Designing an antibody against 8-oxo-dGTP diphosphatase

The target is a bacterial 8-oxo-dGTP diphosphatase: MSENRLDFIPLLRSDTLQVVACVIERDGEFLITKRLKTSHLGHCWEFPGGKLEAGESLATCAIRECREEIAVEVKPLRLLQEVFHAYPEKNVQLYFVLCELVSGTPQAVECADWRWVQPAQLSHYEFPEADKGIIESLRRTL

The starting antibody Fv, numbered sequentially along each chain: VH: EVQLVESGGGLVQPGGSLRLSCAASGFDISSYALHWVRKAPGKGLEWVARIRQSKDVQRYADSVKGRFTISADTSKNTAYLQMNSLRAEDTAVYYCSRYDYTENYIREYWGQGTLVTVSS VL: DIQMTQSPSSLSASVGDRVTITCRASQDIGNFLAWYQEKPGKAPKLLIYSADNLASGVPSRFSGSRSGTDFTLTISSLQPEDFATYYCQQQYGKIYTFGQGTKVEIK

All structures and binding outcomes here are computed, not measured.

Problem: Rate light-chain Y92F/G93R as a change to predicted binding.

Solution: Very harmful, most likely. In CDR-L3, Tyr92 hydrogen-bonds to the target's Thr105 backbone and Gln107, while Gly93 grazes Val109. Losing the hydroxyl or crowding the glycine's space could be responsible, but the mutant cannot be reliably placed on the target.

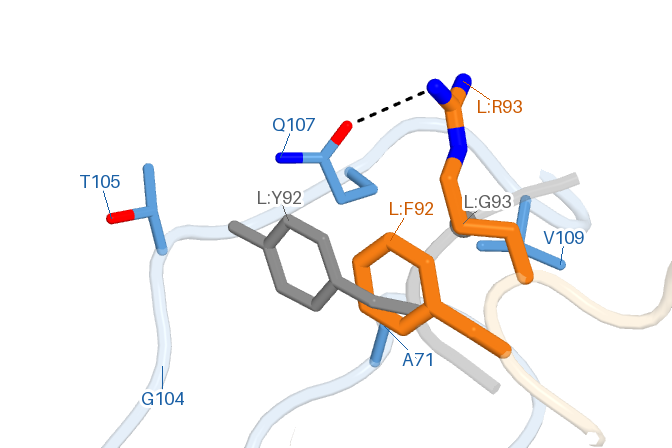
Light-chain Y92F/G93R near target Thr105, Gln107 and Val109, with old side chains gray, new ones orange and target residues blue. Each close-up shows one of several predicted models, with close polar atoms joined by dashes; some don't hold up in repeat predictions, and the text doesn't count them.

Problem: Is heavy-chain S31Y/K55F a predicted upgrade or downgrade?

Solution: A large downgrade, with no dependable binding pose. Ser31 in CDR-H1 hydrogen-bonds to target Glu53, and Lys55 in CDR-H2 forms salt bridges with target Glu65, Glu69 and Glu110. Phenylalanine plausibly suits that acidic pocket poorly, though the bulky Tyr31 may share the blame.

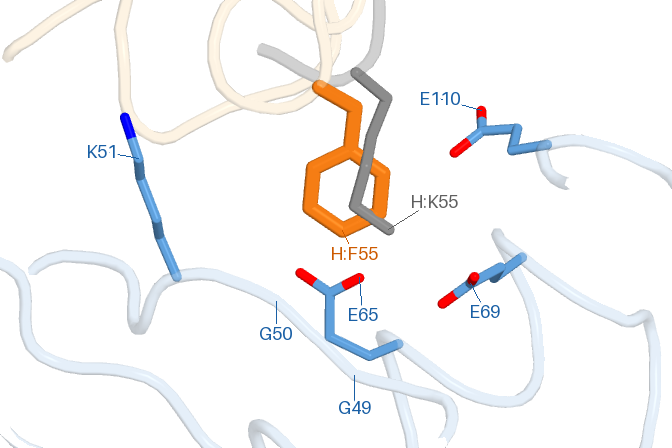
Heavy-chain K55F near target Glu65, Glu69 and Glu110.

Problem: Consider heavy-chain S31T with light-chain G30S. Do they raise, lower or preserve predicted binding?

Solution: They raise it greatly. Thr31 keeps serine's hydrogen bond to target Glu53 and adds one from its backbone to target Arg64. In CDR-L1, Ser30 bonds to the target's Gly104 backbone, where glycine made no lasting contact. Either small hydroxyl side chain may help, and this mutant becomes the working design.

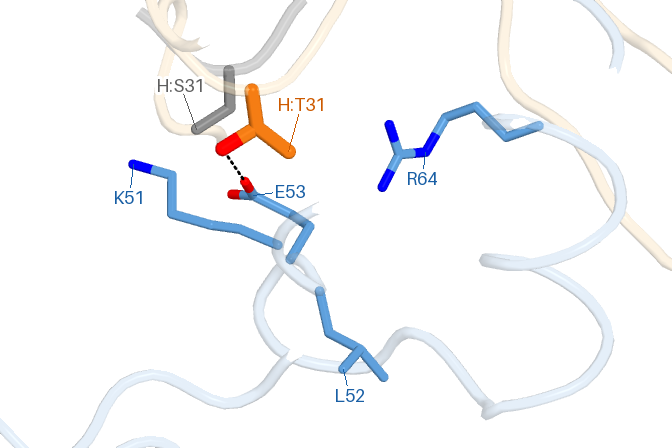
Heavy-chain S31T near target Glu53 and Arg64.

Problem: Is heavy-chain R59G with light-chain S50T worth synthesizing for tighter binding?

Solution: No, it is predicted to bind worse. Glycine forfeits Arg59's hydrogen bond to the target's Val109 backbone. In CDR-L2, the branched Thr50 only brushes target Arg67, to which serine was hydrogen-bonded. Either loss could matter.

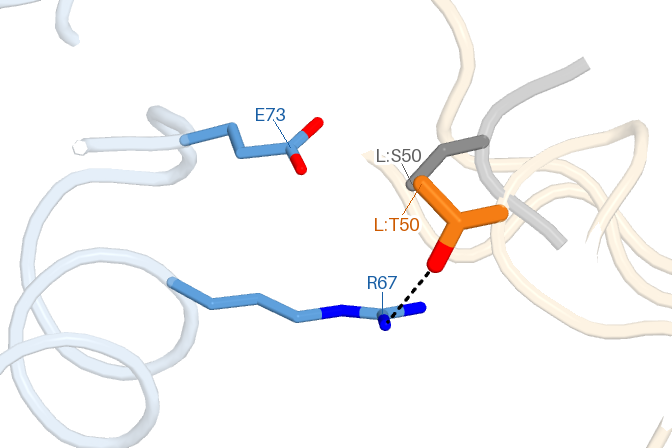
Light-chain S50T near target Arg67 and Glu73.

Problem: Would you call heavy-chain R52K/D56G a predicted gain or loss?

Solution: Seemingly neither. In CDR-H2, Lys52 keeps arginine's salt bridges to target Glu65 and Glu110 and adds Glu68, but heavy-chain Thr31 loses its hold on target Glu53. Neither Asp56 nor Gly56 contacts the target consistently. The working design stands.

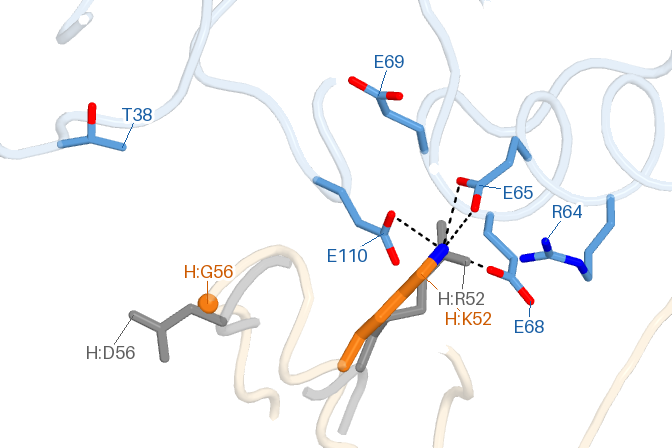
Heavy-chain R52K/D56G near target Thr38, Glu65, Glu68 and Glu110.

Problem: Rate heavy-chain R52K/E108Q for its predicted effect on binding.

Solution: Beneficial, most likely, and both swaps join the working design. Lys52 again adds the salt bridge to target Glu68. Position 108 in CDR-H3 makes no lasting contact either way, so contacts don't explain the advantage over the previous mutant. Removing a negative charge may suit this acidic site.

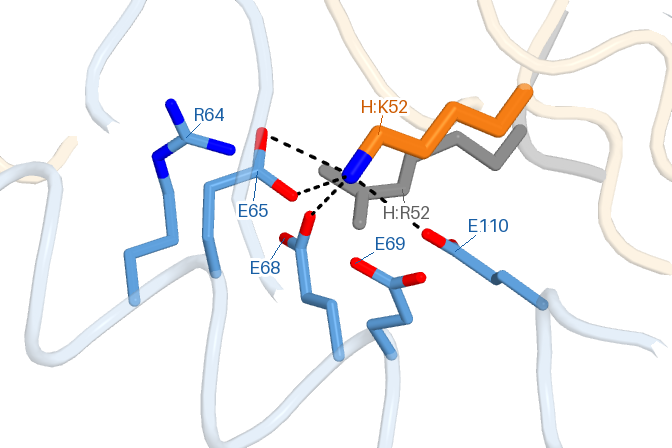
Heavy-chain R52K near target Glu65, Glu68 and Glu110.

Problem: Is heavy-chain T31K/N104Y expected to be an upgrade or a downgrade?

Solution: A steep downgrade. Thr31 now only skims target Lys51 and Glu53, whereas Lys31 lies against both and forms a salt bridge with Glu53. In CDR-H3, Tyr104 loses asparagine's faint touch on target Thr60. These contacts don't account for the drop: a new salt bridge guarantees nothing.

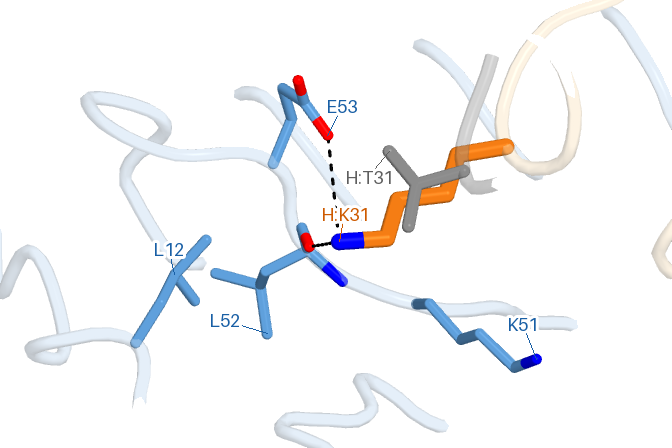
Heavy-chain T31K near target Lys51, Leu52 and Glu53.

Problem: Consider heavy-chain Y32N with light-chain Y92W. Does predicted binding rise, fall or hold?

Solution: It holds, so neither swap is kept. Asn32 trades tyrosine's hydrogen bond to the target's Ala54 backbone for bonds to Glu53 and Arg64. Trp92 lets go of target Ala71 but still bonds to the Thr105 backbone and rests against Gln107. Another aromatic hydrogen-bond donor seems acceptable there.

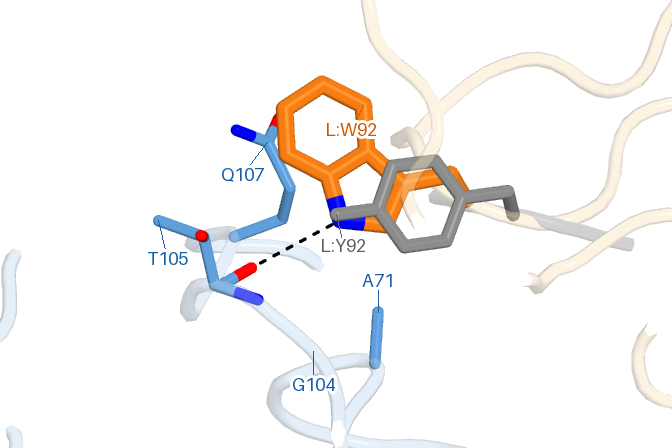
Light-chain Y92W near target Ala71, Thr105 and Gln107.

Problem: Is heavy-chain S54R with light-chain Y92R worth making for tighter binding?

Solution: No, the model expects weaker binding. Arg54, like serine, sits against target Lys51, now pairing like charges. Arg92 bonds to the target backbone at Ala71 and Thr105 but loses the ring's packing against Ala71 and Gln107. Heavy-chain Arg50 also loses its salt bridge to target Glu110. Any of these could contribute.

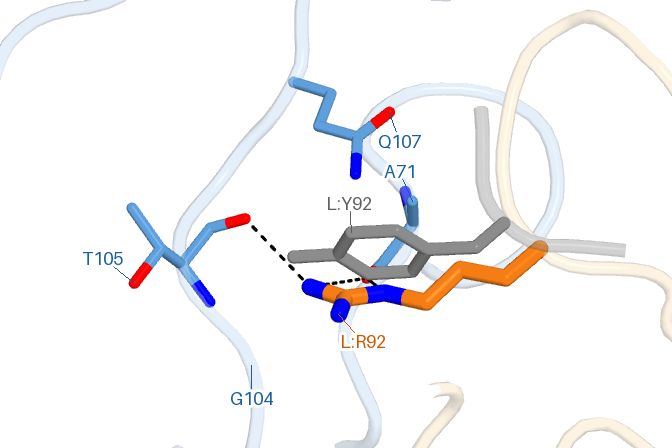
Light-chain Y92R near target Ala71, Thr105 and Gln107.

Problem: Is heavy-chain R50N/K52N a gain or a loss in the predictions?

Solution: Seemingly a large loss, and no trustworthy complex emerges. Both CDR-H2 residues form salt bridges with target Glu110, and Lys52 also reaches Glu65 and Glu68. Short, neutral asparagines presumably leave those acids without partners.

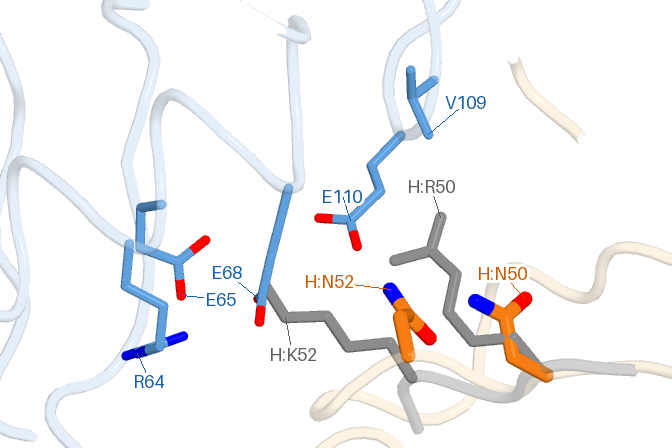
Heavy-chain R50N/K52N, overlaid on the earlier design's pose, near target Glu65, Glu68 and Glu110.

Problem: Rate heavy-chain F27Y/D28S as a change to modelled binding.

Solution: Beneficial, most likely, giving a new working design. Neither old CDR-H1 residue engages the target consistently. Now Tyr27 grazes target Glu53 and the Ser28 backbone bonds to it, while heavy-chain Ser30 and Thr31 gain hydrogen bonds to target Lys51 and Glu53, respectively. Removing aspartate's charge may let the loop settle beside that glutamate.

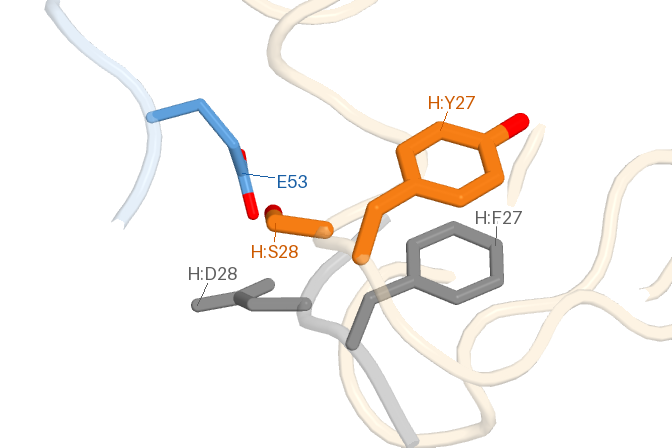
Heavy-chain F27Y/D28S near target Glu53.

Problem: Is heavy-chain Y32D with light-chain S50D a predicted upgrade or downgrade?

Solution: A downgrade. Asp50 turns serine's hydrogen bond with target Arg67 into a salt bridge. Asp32 lies against target Glu53 and Arg64, as tyrosine did, but brings negative charge near Glu53 and Glu68. Repulsion is a plausible cause, since neutral asparagine was tolerated here earlier.

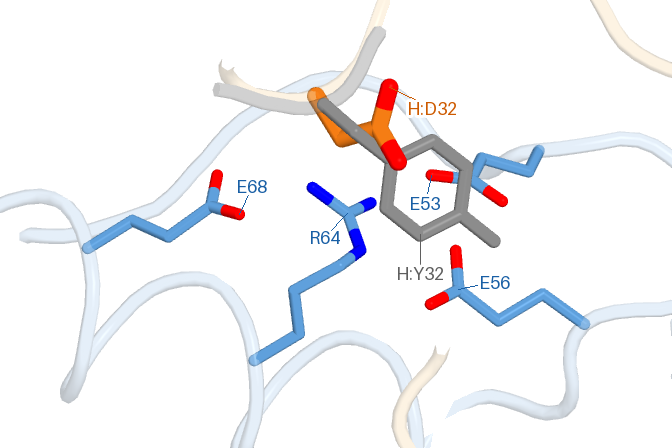
Heavy-chain Y32D near target Glu53, Arg64 and Glu68.

Problem: Consider heavy-chain K52R with light-chain S30R. Do they raise, lower or preserve expected binding?

Solution: They lower it sharply. Arg52 still touches target Glu68 but loses that salt bridge, and several heavy-chain contacts with target Lys51 vanish. Arg30 bonds to target Thr105, where serine skimmed Ser103 and Gly104. Arginine at 52 served in earlier working designs, so the bulky Arg30 is also suspect.

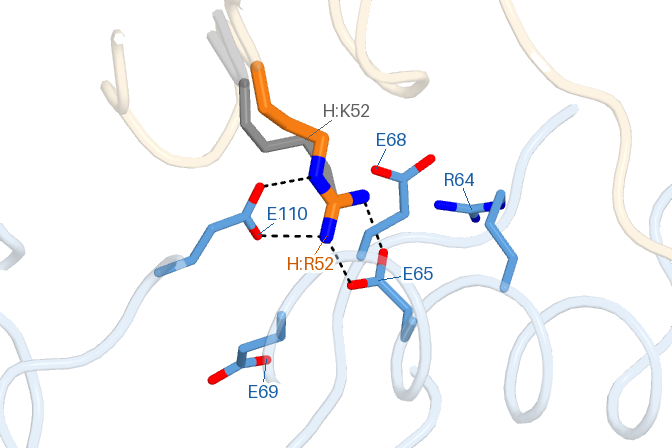
Heavy-chain K52R near target Glu65, Glu68 and Glu110.

Problem: Is heavy-chain Y101E with light-chain G93E worth synthesizing for tighter binding?

Solution: No, predicted binding is far worse, with no reliable placement. Tyr101 in CDR-H3 lies across the target's helical Arg64, Arg67 and Glu68, a broad contact that glutamate probably cannot match. Gly93 lightly touches target Val109, and this mutant, like the one carrying G93R, may crowd that spot.

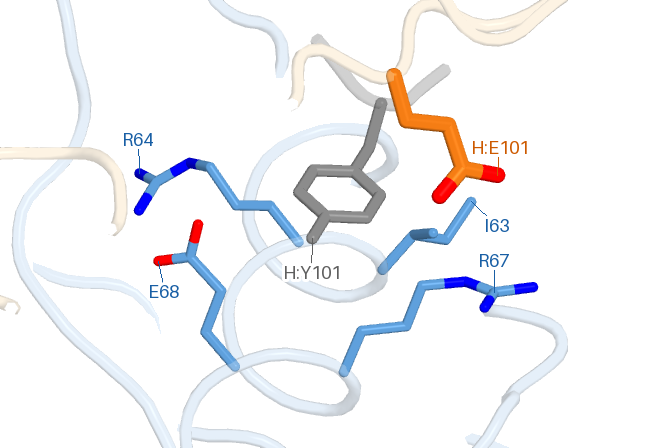
Heavy-chain Y101E, overlaid on the earlier design's pose, near target Arg64, Arg67 and Glu68.

Problem: Would you expect a gain or a loss from heavy-chain Y101Q with light-chain S50E?

Solution: Seemingly a large loss. Gln101 touches target Thr60 and hydrogen-bonds to Arg67, but gives up the ring's packing along the helix. Glu50 replaces serine's hydrogen bond to target Arg67 with a salt bridge, and CDR-H1 loses contacts. Both mutants lacking Tyr101 fare badly, suggesting that its ring matters.

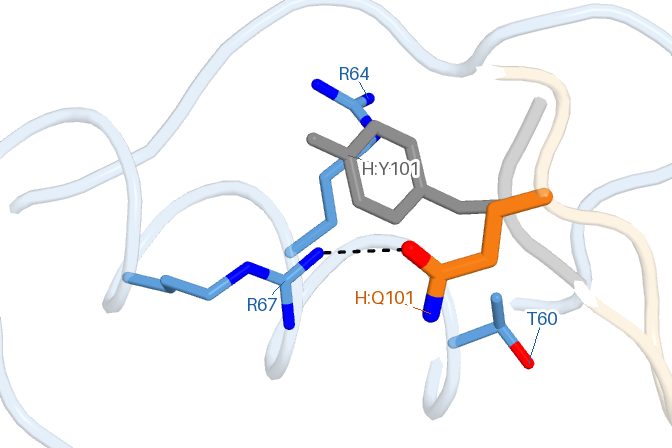
Heavy-chain Y101Q, with the old binder overlaid on the new pose, near target Thr60, Arg64 and Arg67.

Problem: Rate heavy-chain Y27F/S30G for its predicted effect on binding.

Solution: Neutral, most likely, so the working design stands. Phe27 grazes target Glu53 as tyrosine did. Gly30 loses serine's hydrogen bond to target Lys51, while heavy-chain Ser28 gains one to Glu53. Neither lost hydroxyl looks essential, hinting that D28S drove the earlier gain.

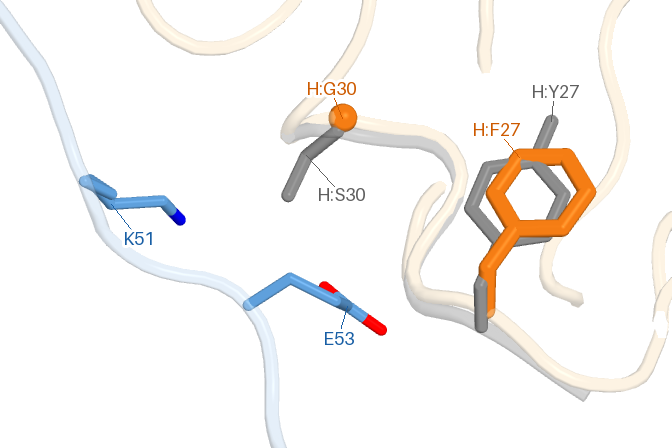
Heavy-chain Y27F/S30G near target Lys51 and Glu53.

The best design overall carries heavy-chain F27Y/D28S/S31T/R52K/E108Q and light-chain G30S, and is predicted to bind far better than the start: VH: EVQLVESGGGLVQPGGSLRLSCAASGYSISTYALHWVRKAPGKGLEWVARIKQSKDVQRYADSVKGRFTISADTSKNTAYLQMNSLRAEDTAVYYCSRYDYTENYIRQYWGQGTLVTVSS VL: DIQMTQSPSSLSASVGDRVTITCRASQDISNFLAWYQEKPGKAPKLLIYSADNLASGVPSRFSGSRSGTDFTLTISSLQPEDFATYYCQQQYGKIYTFGQGTKVEIK

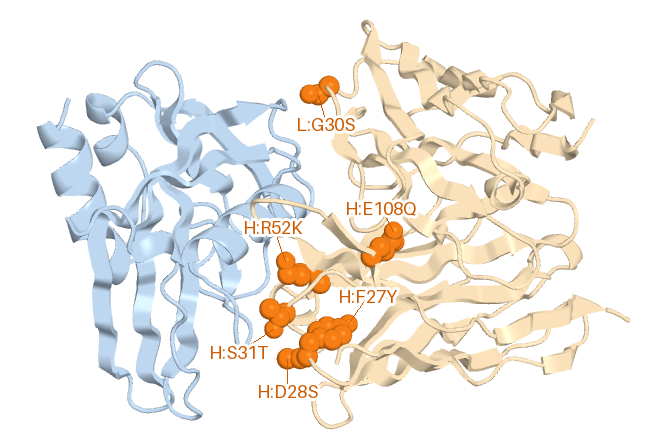
The final complex, with the target pale blue, the binder pale orange and side chains that differ from the start as orange spheres.

Because the swaps come in pairs, lessons about single positions are inferences. The predictions favor positive side chains at heavy-chain 50, 52 and 55, facing the target's Glu65, Glu68, Glu69 and Glu110, with lysine preferred at 52. They favor small, neutral polar residues at heavy-chain 28 and 31 beside target Glu53, Tyr101 across the target helix, and Arg59 at the target's Val109 backbone.

On the light chain, they favor an aromatic hydrogen-bond donor at 92 against target Thr105 and Gln107, glycine at 93, serine at 30, and serine at 50 facing target Arg67. They disfavor stripping charge from the CDR-H2 cluster, putting acids near target Glu53, and placing large side chains at heavy-chain 31 or light-chain 30 and 93. Even a new salt bridge to target Glu53 or Arg67 comes with no predicted gain in these mutants.